User: The ubiquitin-like domain of human Sharpin presents a mixed surface, with exposed strand backbone that needs hydrogen-bond partners beside hydrophobic side chains and acidic groups. How does a minibinder satisfy them together?

The target sequence is: IRLQVTLEDAASAASAASSAHVALQVHPHCTVAALQEQVFSELGFPPAVQRWVIGRCLCVPERSLASYGV

The starting binder is: SRRGRLLLEINNMAVFLRIYKRAEVRKSPKTRRRFRRVRRLARREGRGKSMPALIREARRYAAAVAAAAVAAGEGESDSLRLIIFPPPGAHQ

This is the structural model for those sequences.
């Protein structure tokens, strides 16, 4: 599937002008950990510096992205 | 519009660059190729403006697009966000 991801740094306000957008082609049932590894491969950000958030929920690496309703 | 799309790509690149710098992370080869493409397009379609000037214009355009989306009620909280933190003590 093609995910639309809003990329932010921790220091910025969550405004669209302070955010970048990137599309990622990911496996429909990937875990968040697999997503972290794919981002490392494609963009260079190690998993340790990545925090994935949906709404107000910090995603747990062991769960599938699909379990968060994406 | 074609120019609006260019400006969004330029702002995207500018934000990415800030994030890489703050996180102390090297750009991947894929990212470097993408940014080279954006710079090439900016030279071709940038109406003679310098890259710093284009980045300022792009930031204003992206802010205006975001403000219009908020005014239209499109500020849903279901977006997928990736937040990048600097590693602890990376500059020591």
């Amino acid at each position: 599937i093609r995910l639309q991801v809003t990329l932010e740094d921790a220091a910025s306000a969550a405004s669209a002008a302070s955010s970048a957008h990137v599309a990622l082609q990911v496996h429909p049932h990937c875990t968040v950990a697999a997503l972290q590894e794919q981002v490392f491969s494609e963009l260079g950000f190690p998993p340790a510096v990545q925090r994935w958030v949906i709404g107000r929920c910090l995603c747990v690496p062991e769960r599938s992205l699909a379990s968060y309703g994406v | 519009s074609r120019r609006g799309r260019l400006l969004l790509e330029i702002n995207n690149m500018a934000v990415f660059l800030r994030i890489y710098k703050r996180a102390e992370v090297r750009k991947s080869p894929k990212t470097r190729r993408r940014f080279r493409r954006v710079r090439r397009l900016a030279r071709r379609e940038g109406r003679g403006k310098s890259m710093p000037a284009l980045i300022r214009e792009a930031r204003r355009y992206a802010a205006a697009v975001a403000a219009a989306a908020v005014a239209a009620g499109e500020g849903e909280s279901d977006s997928l966000r990736l937040i990048i933190f600097p590693p602890p003590g990376a500059h020591q």

Expert: Nothing here is measured; structures and outcomes alike are computed. Binder residues 80 to 85 pair with the target's backbone, running between its Thr6 to Ala10 segment and its Val49 to Val53 segment. The binder's first helix lies across target Leu7, Asp9, Ala20 and Phe45. Each variant edits the best binder so far, called the parent, and is compared with it.

User: What happens with N12F, S28N, R81H and F85V?

Expert: The predicted loss is large. In the parent, Asn12 and Ser28 hydrogen-bond to the backbone of target His21 and Glu42, Arg81 forms a salt bridge with target Glu8, and Phe85 rests against target Ala10 and Arg51. The variant has no reliable pose, so its contacts cannot show which edit matters.

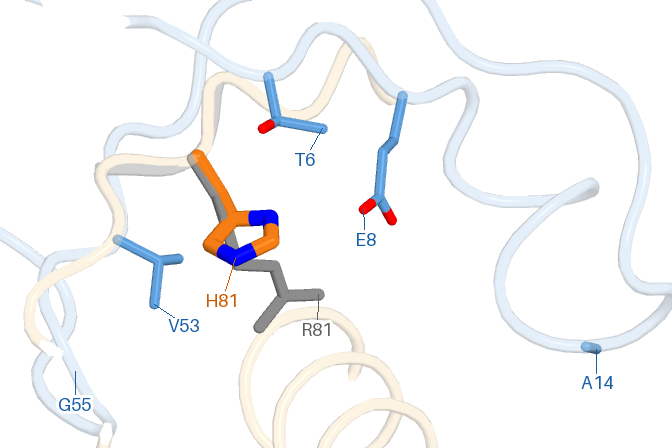
R81H is shown near target Thr6, Glu8 and Val53, with the old side chain gray, the new one orange and target residues blue. Only one of the repeated predictions is pictured each time, with dashes for its possible hydrogen bonds; the description keeps to bonds found in a majority of the models.

User: And N12Y, R22Q, I83M and I84K?

Expert: Predicted affinity decreases sharply, and the binder's placement becomes uncertain. R22Q removes the charge that pairs with target Asp9, while I84K puts a charge where isoleucine meets target Leu7 and Phe45. Burying lysine there is plausibly costly, but no edit is isolated.

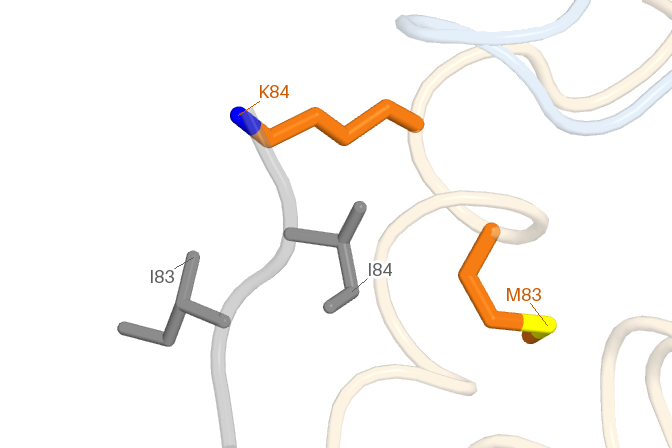
I84K and I83M are shown with the old binder laid onto the new pose.

User: What about R32K, L80V, I83V and I84L?

Expert: The predicted effect is negative. The shorter Val80 keeps target Leu3 and Trp52 but loses Val5, Ile54 and Leu65. Binder Val83 keeps the old contacts, Leu84 adds target Val49, and position 32 has no steady partner. Binder Ile19 also loses target Leu7 and Glu8. Backbone pairing survives, suggesting that the cost lies in side-chain fit.

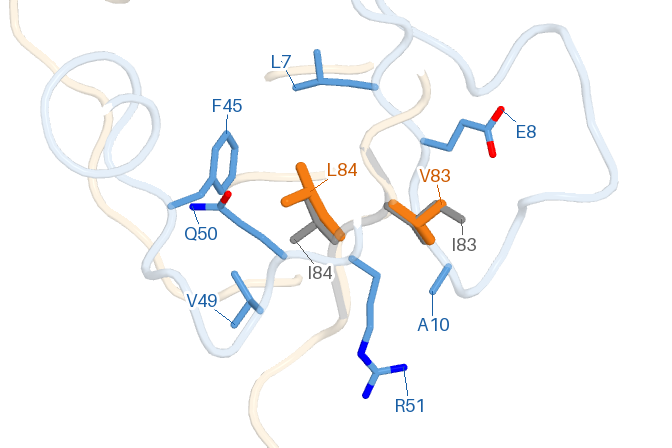
I84L and I83V appear with target Leu7, Ala10, Phe45 and Val49.

User: How do V25L and F85G fare?

Expert: Predicted affinity is essentially unchanged, so the parent stays. In the loop after the first helix, Leu25 keeps target Phe45 and Pro46 but loses Gly44. Binder Gly85 gives up packing against target Ala10 and Arg51 while retaining the backbone bond to Val49, which suggests that the ring is dispensable.

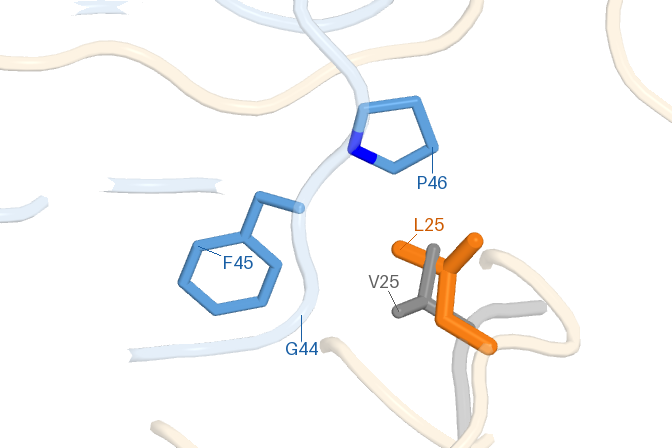
V25L is shown beside target Gly44, Phe45 and Pro46.

User: What do I19L and L80V do?

Expert: They give a predicted gain, and this variant becomes the parent. Binder Leu19 keeps target Leu7, Asp9 and Phe45 but drops Glu8, while binder Phe16 and Ala23 now reach that same Phe45. Val80 loses target Val5 and Leu65 but this time retains Ile54. Better helix packing may explain the gain; L80V also occurs in a losing variant, so it earns no separate credit.

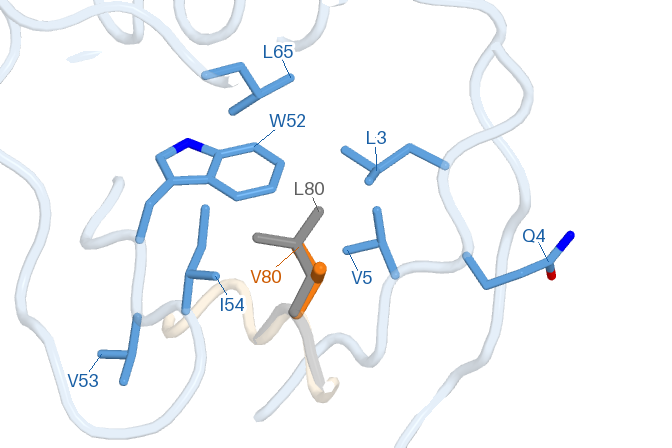
L80V is shown among target Leu3, Val5, Trp52, Ile54 and Leu65.

User: And L19I, A23Y, S77E and F85G?

Expert: The modelled interaction gets stronger, and all four edits carry forward, restoring Ile19. On the first helix, Tyr23 trades alanine's contacts with target Phe45 and Val49 for packing and a hydrogen bond with Asp9. A hydroxyl suits that carboxylate and may contribute, though it is not tested alone. Binder Ile19 keeps leucine's partners, Glu77 has no steady contact, and Gly85 again keeps only the backbone bond.

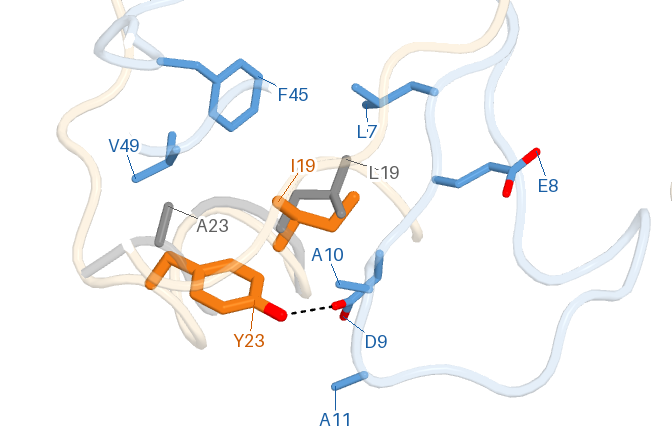
L19I and A23Y appear with target Leu7, Asp9, Phe45 and Val49.

User: What follows from F16V and L82T?

Expert: This variant is far less likely to bind, by the model, and has no dependable pose. The parent's Phe16 covers target Leu7, Ala20, Leu43 and Phe45, and its strand residue Leu82 meets target Leu7, Gln50 and Trp52. Smaller replacements, one of them polar, probably leave this largely hydrophobic surface poorly filled.

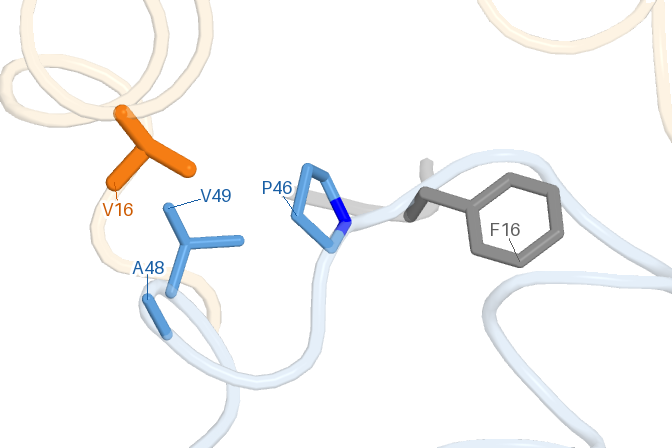
F16V is shown near target Pro46, Ala48 and Val49, with the old binder laid onto the new pose.

User: How about R43E and G85A?

Expert: The predicted effect is neutral, and neither edit is kept. Binder position 43, on the second helix, has no steady target contact with either charge. Ala85 keeps the backbone bond to target Val49 and adds packing against Arg51. Binder Glu77 gains a salt bridge to target Arg56, while Ile84 loses target Gln50.

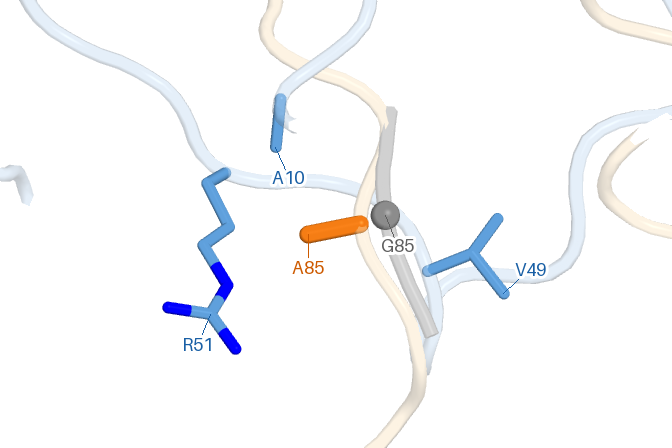
G85A is shown with target Ala10, Val49 and Arg51.

User: What do S79H and L82W give?

Expert: A large predicted loss, with no trustworthy placement. The parent's Ser79 bonds through its backbone to target Gly55, and its Leu82 sits within the paired strand. Tryptophan may be too bulky for the space between target Leu7 and Trp52, although S79H could also contribute.

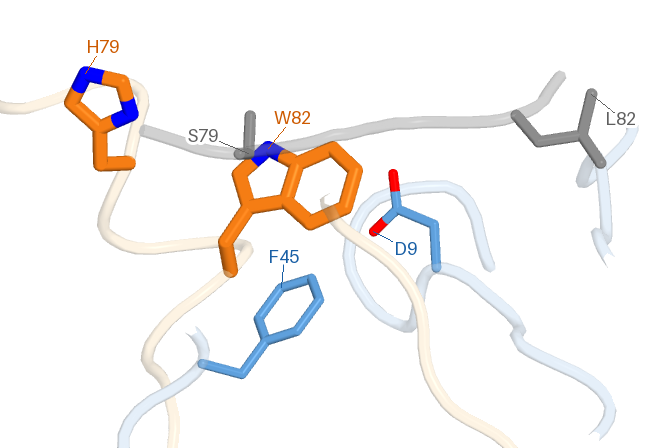
L82W and S79H appear with target Asp9 and Phe45, the old binder overlaid on the new pose.

User: And V15Y with Y20L?

Expert: The modelled interaction gets much weaker. Binder Tyr15 keeps valine's contacts with target Ser18 to Ala20 and adds hydrogen bonds to the backbone of Asp9 and Ser18. Binder Leu20 still meets target Phe45 but lacks tyrosine's bond to the Leu43 backbone. Binder Phe16, Tyr23 and Val25 also lose packing, so the new bonds apparently fail to repay the disruption.

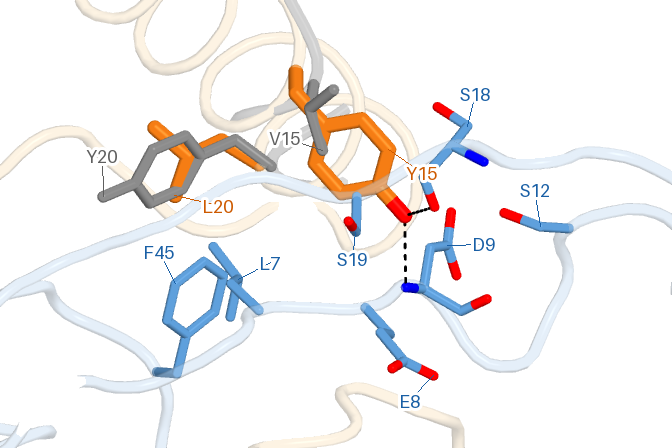
V15Y and Y20L are shown with target Glu8, Asp9, Ser18 and Phe45.

User: What about A14V, V25A, D78E and G85A?

Expert: The predicted effect is strongly negative. Binder Ala25 keeps target Phe45 but loses Pro46, which valine and leucine both reach. Binder Val14 has no steady partner, Glu78 only grazes target Gly55, and Ala85 meets target Arg51 as in the earlier neutral variant. Shortening residue 25 is a possible cause, but the contacts do not fully explain so large a loss.

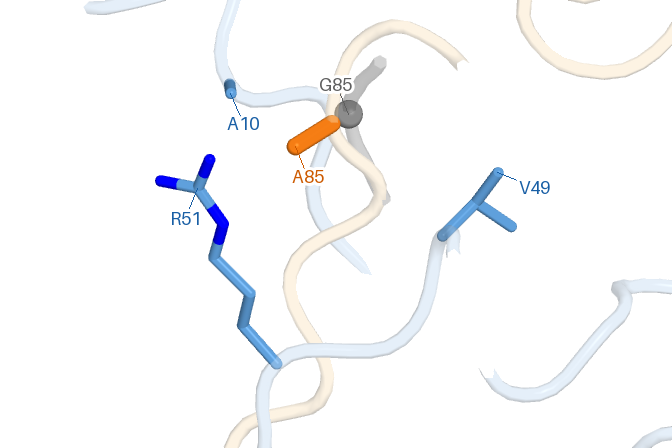
G85A appears beside target Ala10, Val49 and Arg51.

User: How do F16L and I19Y compare?

Expert: Predicted affinity stays about level, and the parent is retained. Binder Leu16 keeps target Ala20 and Phe45 but loses Leu7 and Leu43. Tyr19 preserves isoleucine's packing and adds hydrogen bonds to the backbone of target Leu7, Asp9 and Ser18. The edits may offset each other, or each may matter little.

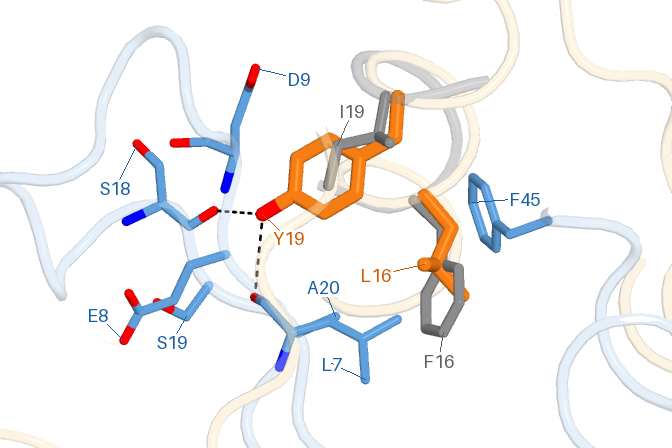
I19Y and F16L are shown with target Leu7, Asp9, Ser18, Ala20 and Phe45.

User: And I19Y with R81Y?

Expert: Predicted affinity decreases greatly. Tyr19 makes the same contacts as in the previous variant. On the strand, Tyr81 keeps the backbone bond to target Val53 and lies against Thr6 and Glu8, but the salt bridge to Glu8 is gone. That implicates the lost charge, although Tyr19 may also fit differently beside binder Phe16, which loses target Phe45 here.

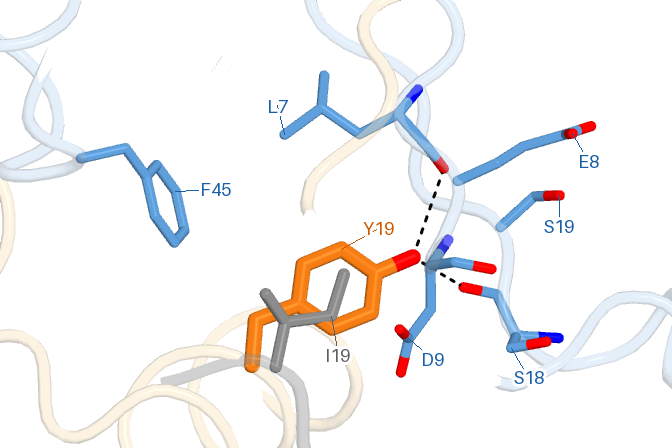
I19Y is shown among target Leu7, Glu8, Asp9, Ser18 and Phe45.

User: What happens with T31M and S79R?

Expert: There is a slight predicted gain, and both edits carry forward. On the second helix, Met31 settles against target Leu43, which threonine only brushes, and neighboring Lys30 gains a salt bridge to target Glu42. Arg79 loses serine's backbone bond to target Gly55 and makes only glancing contacts. The longer nonpolar side chain at 31 may help, but its share is unresolved.

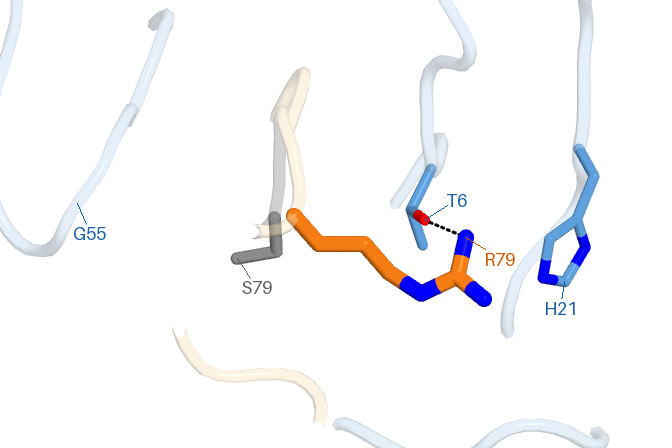
S79R appears with target Thr6, His21 and Gly55.

User: How about N12H and R26P?

Expert: By the model, this variant is much less likely to bind, and its pose is unreliable. The parent's Asn12 hydrogen-bonds to the backbone of target His21, while Arg26 scarcely reaches target Gly44. Histidine may miss that bond's geometry, or proline may distort the loop. Every ring tried at position 12 accompanies a large loss, though always alongside other edits.

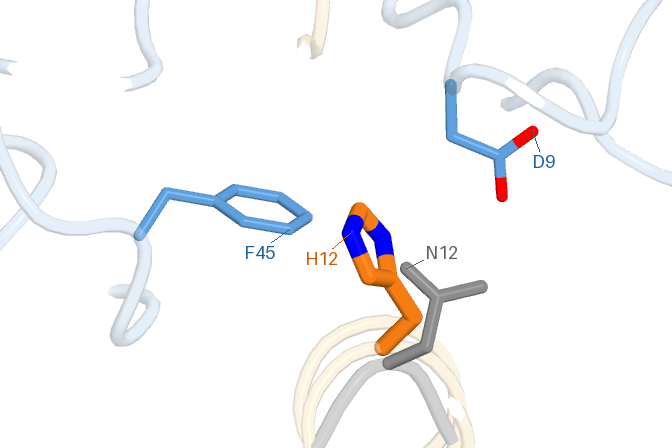
N12H is shown with target Asp9 and Phe45, the old binder laid onto the new pose.

User: Which design comes out best, and what does this target want?

Expert: The best carries A23Y, T31M, S77E, S79R, L80V and F85G, with a confidently modelled interface and a large predicted gain over the start.

Its sequence is: SRRGRLLLEINNMAVFLRIYKRYEVRKSPKMRRRFRRVRRLARREGRGKSMPALIREARRYAAAVAAAAVAAGEGEEDRVRLIIGPPPGAHQ

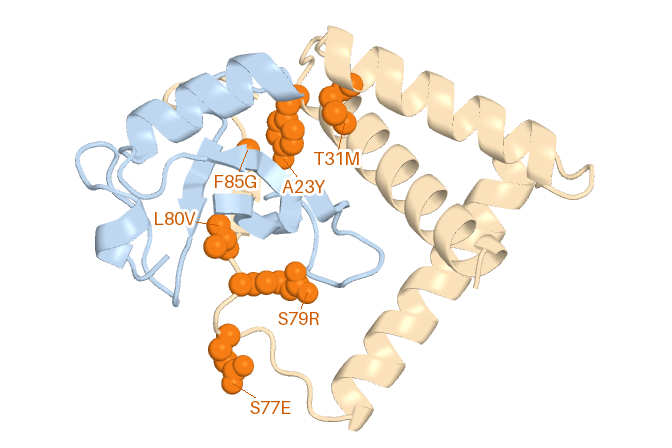
The whole final complex is shown with the target pale blue, the binder pale orange and side chains that differ from the start as orange spheres.

The predictions favor a binder strand paired with target backbone on both sides, with medium-sized hydrophobic Leu82 and Ile84 against target Leu7 and positive Arg81 beside target Glu8. Valine can serve at 80, and 85 needs no side chain.

On the first helix and its following loop, they favor hydrophobic Phe16, Ile19 and Val25 around target Phe45, with compact Val15 nearby. Polar groups border that patch: binder Asn12, Tyr20 and Ser28 bond to target backbone, while Arg22 and Tyr23 engage target Asp9.

Because the edits come in groups, the cautions are inferences: avoid rings at 12, a small polar or very bulky residue at 82, a charge at 84, and removal of the charge at 81 or the hydroxyl at 20. The predictions do not reward extra contacts that come at the expense of these.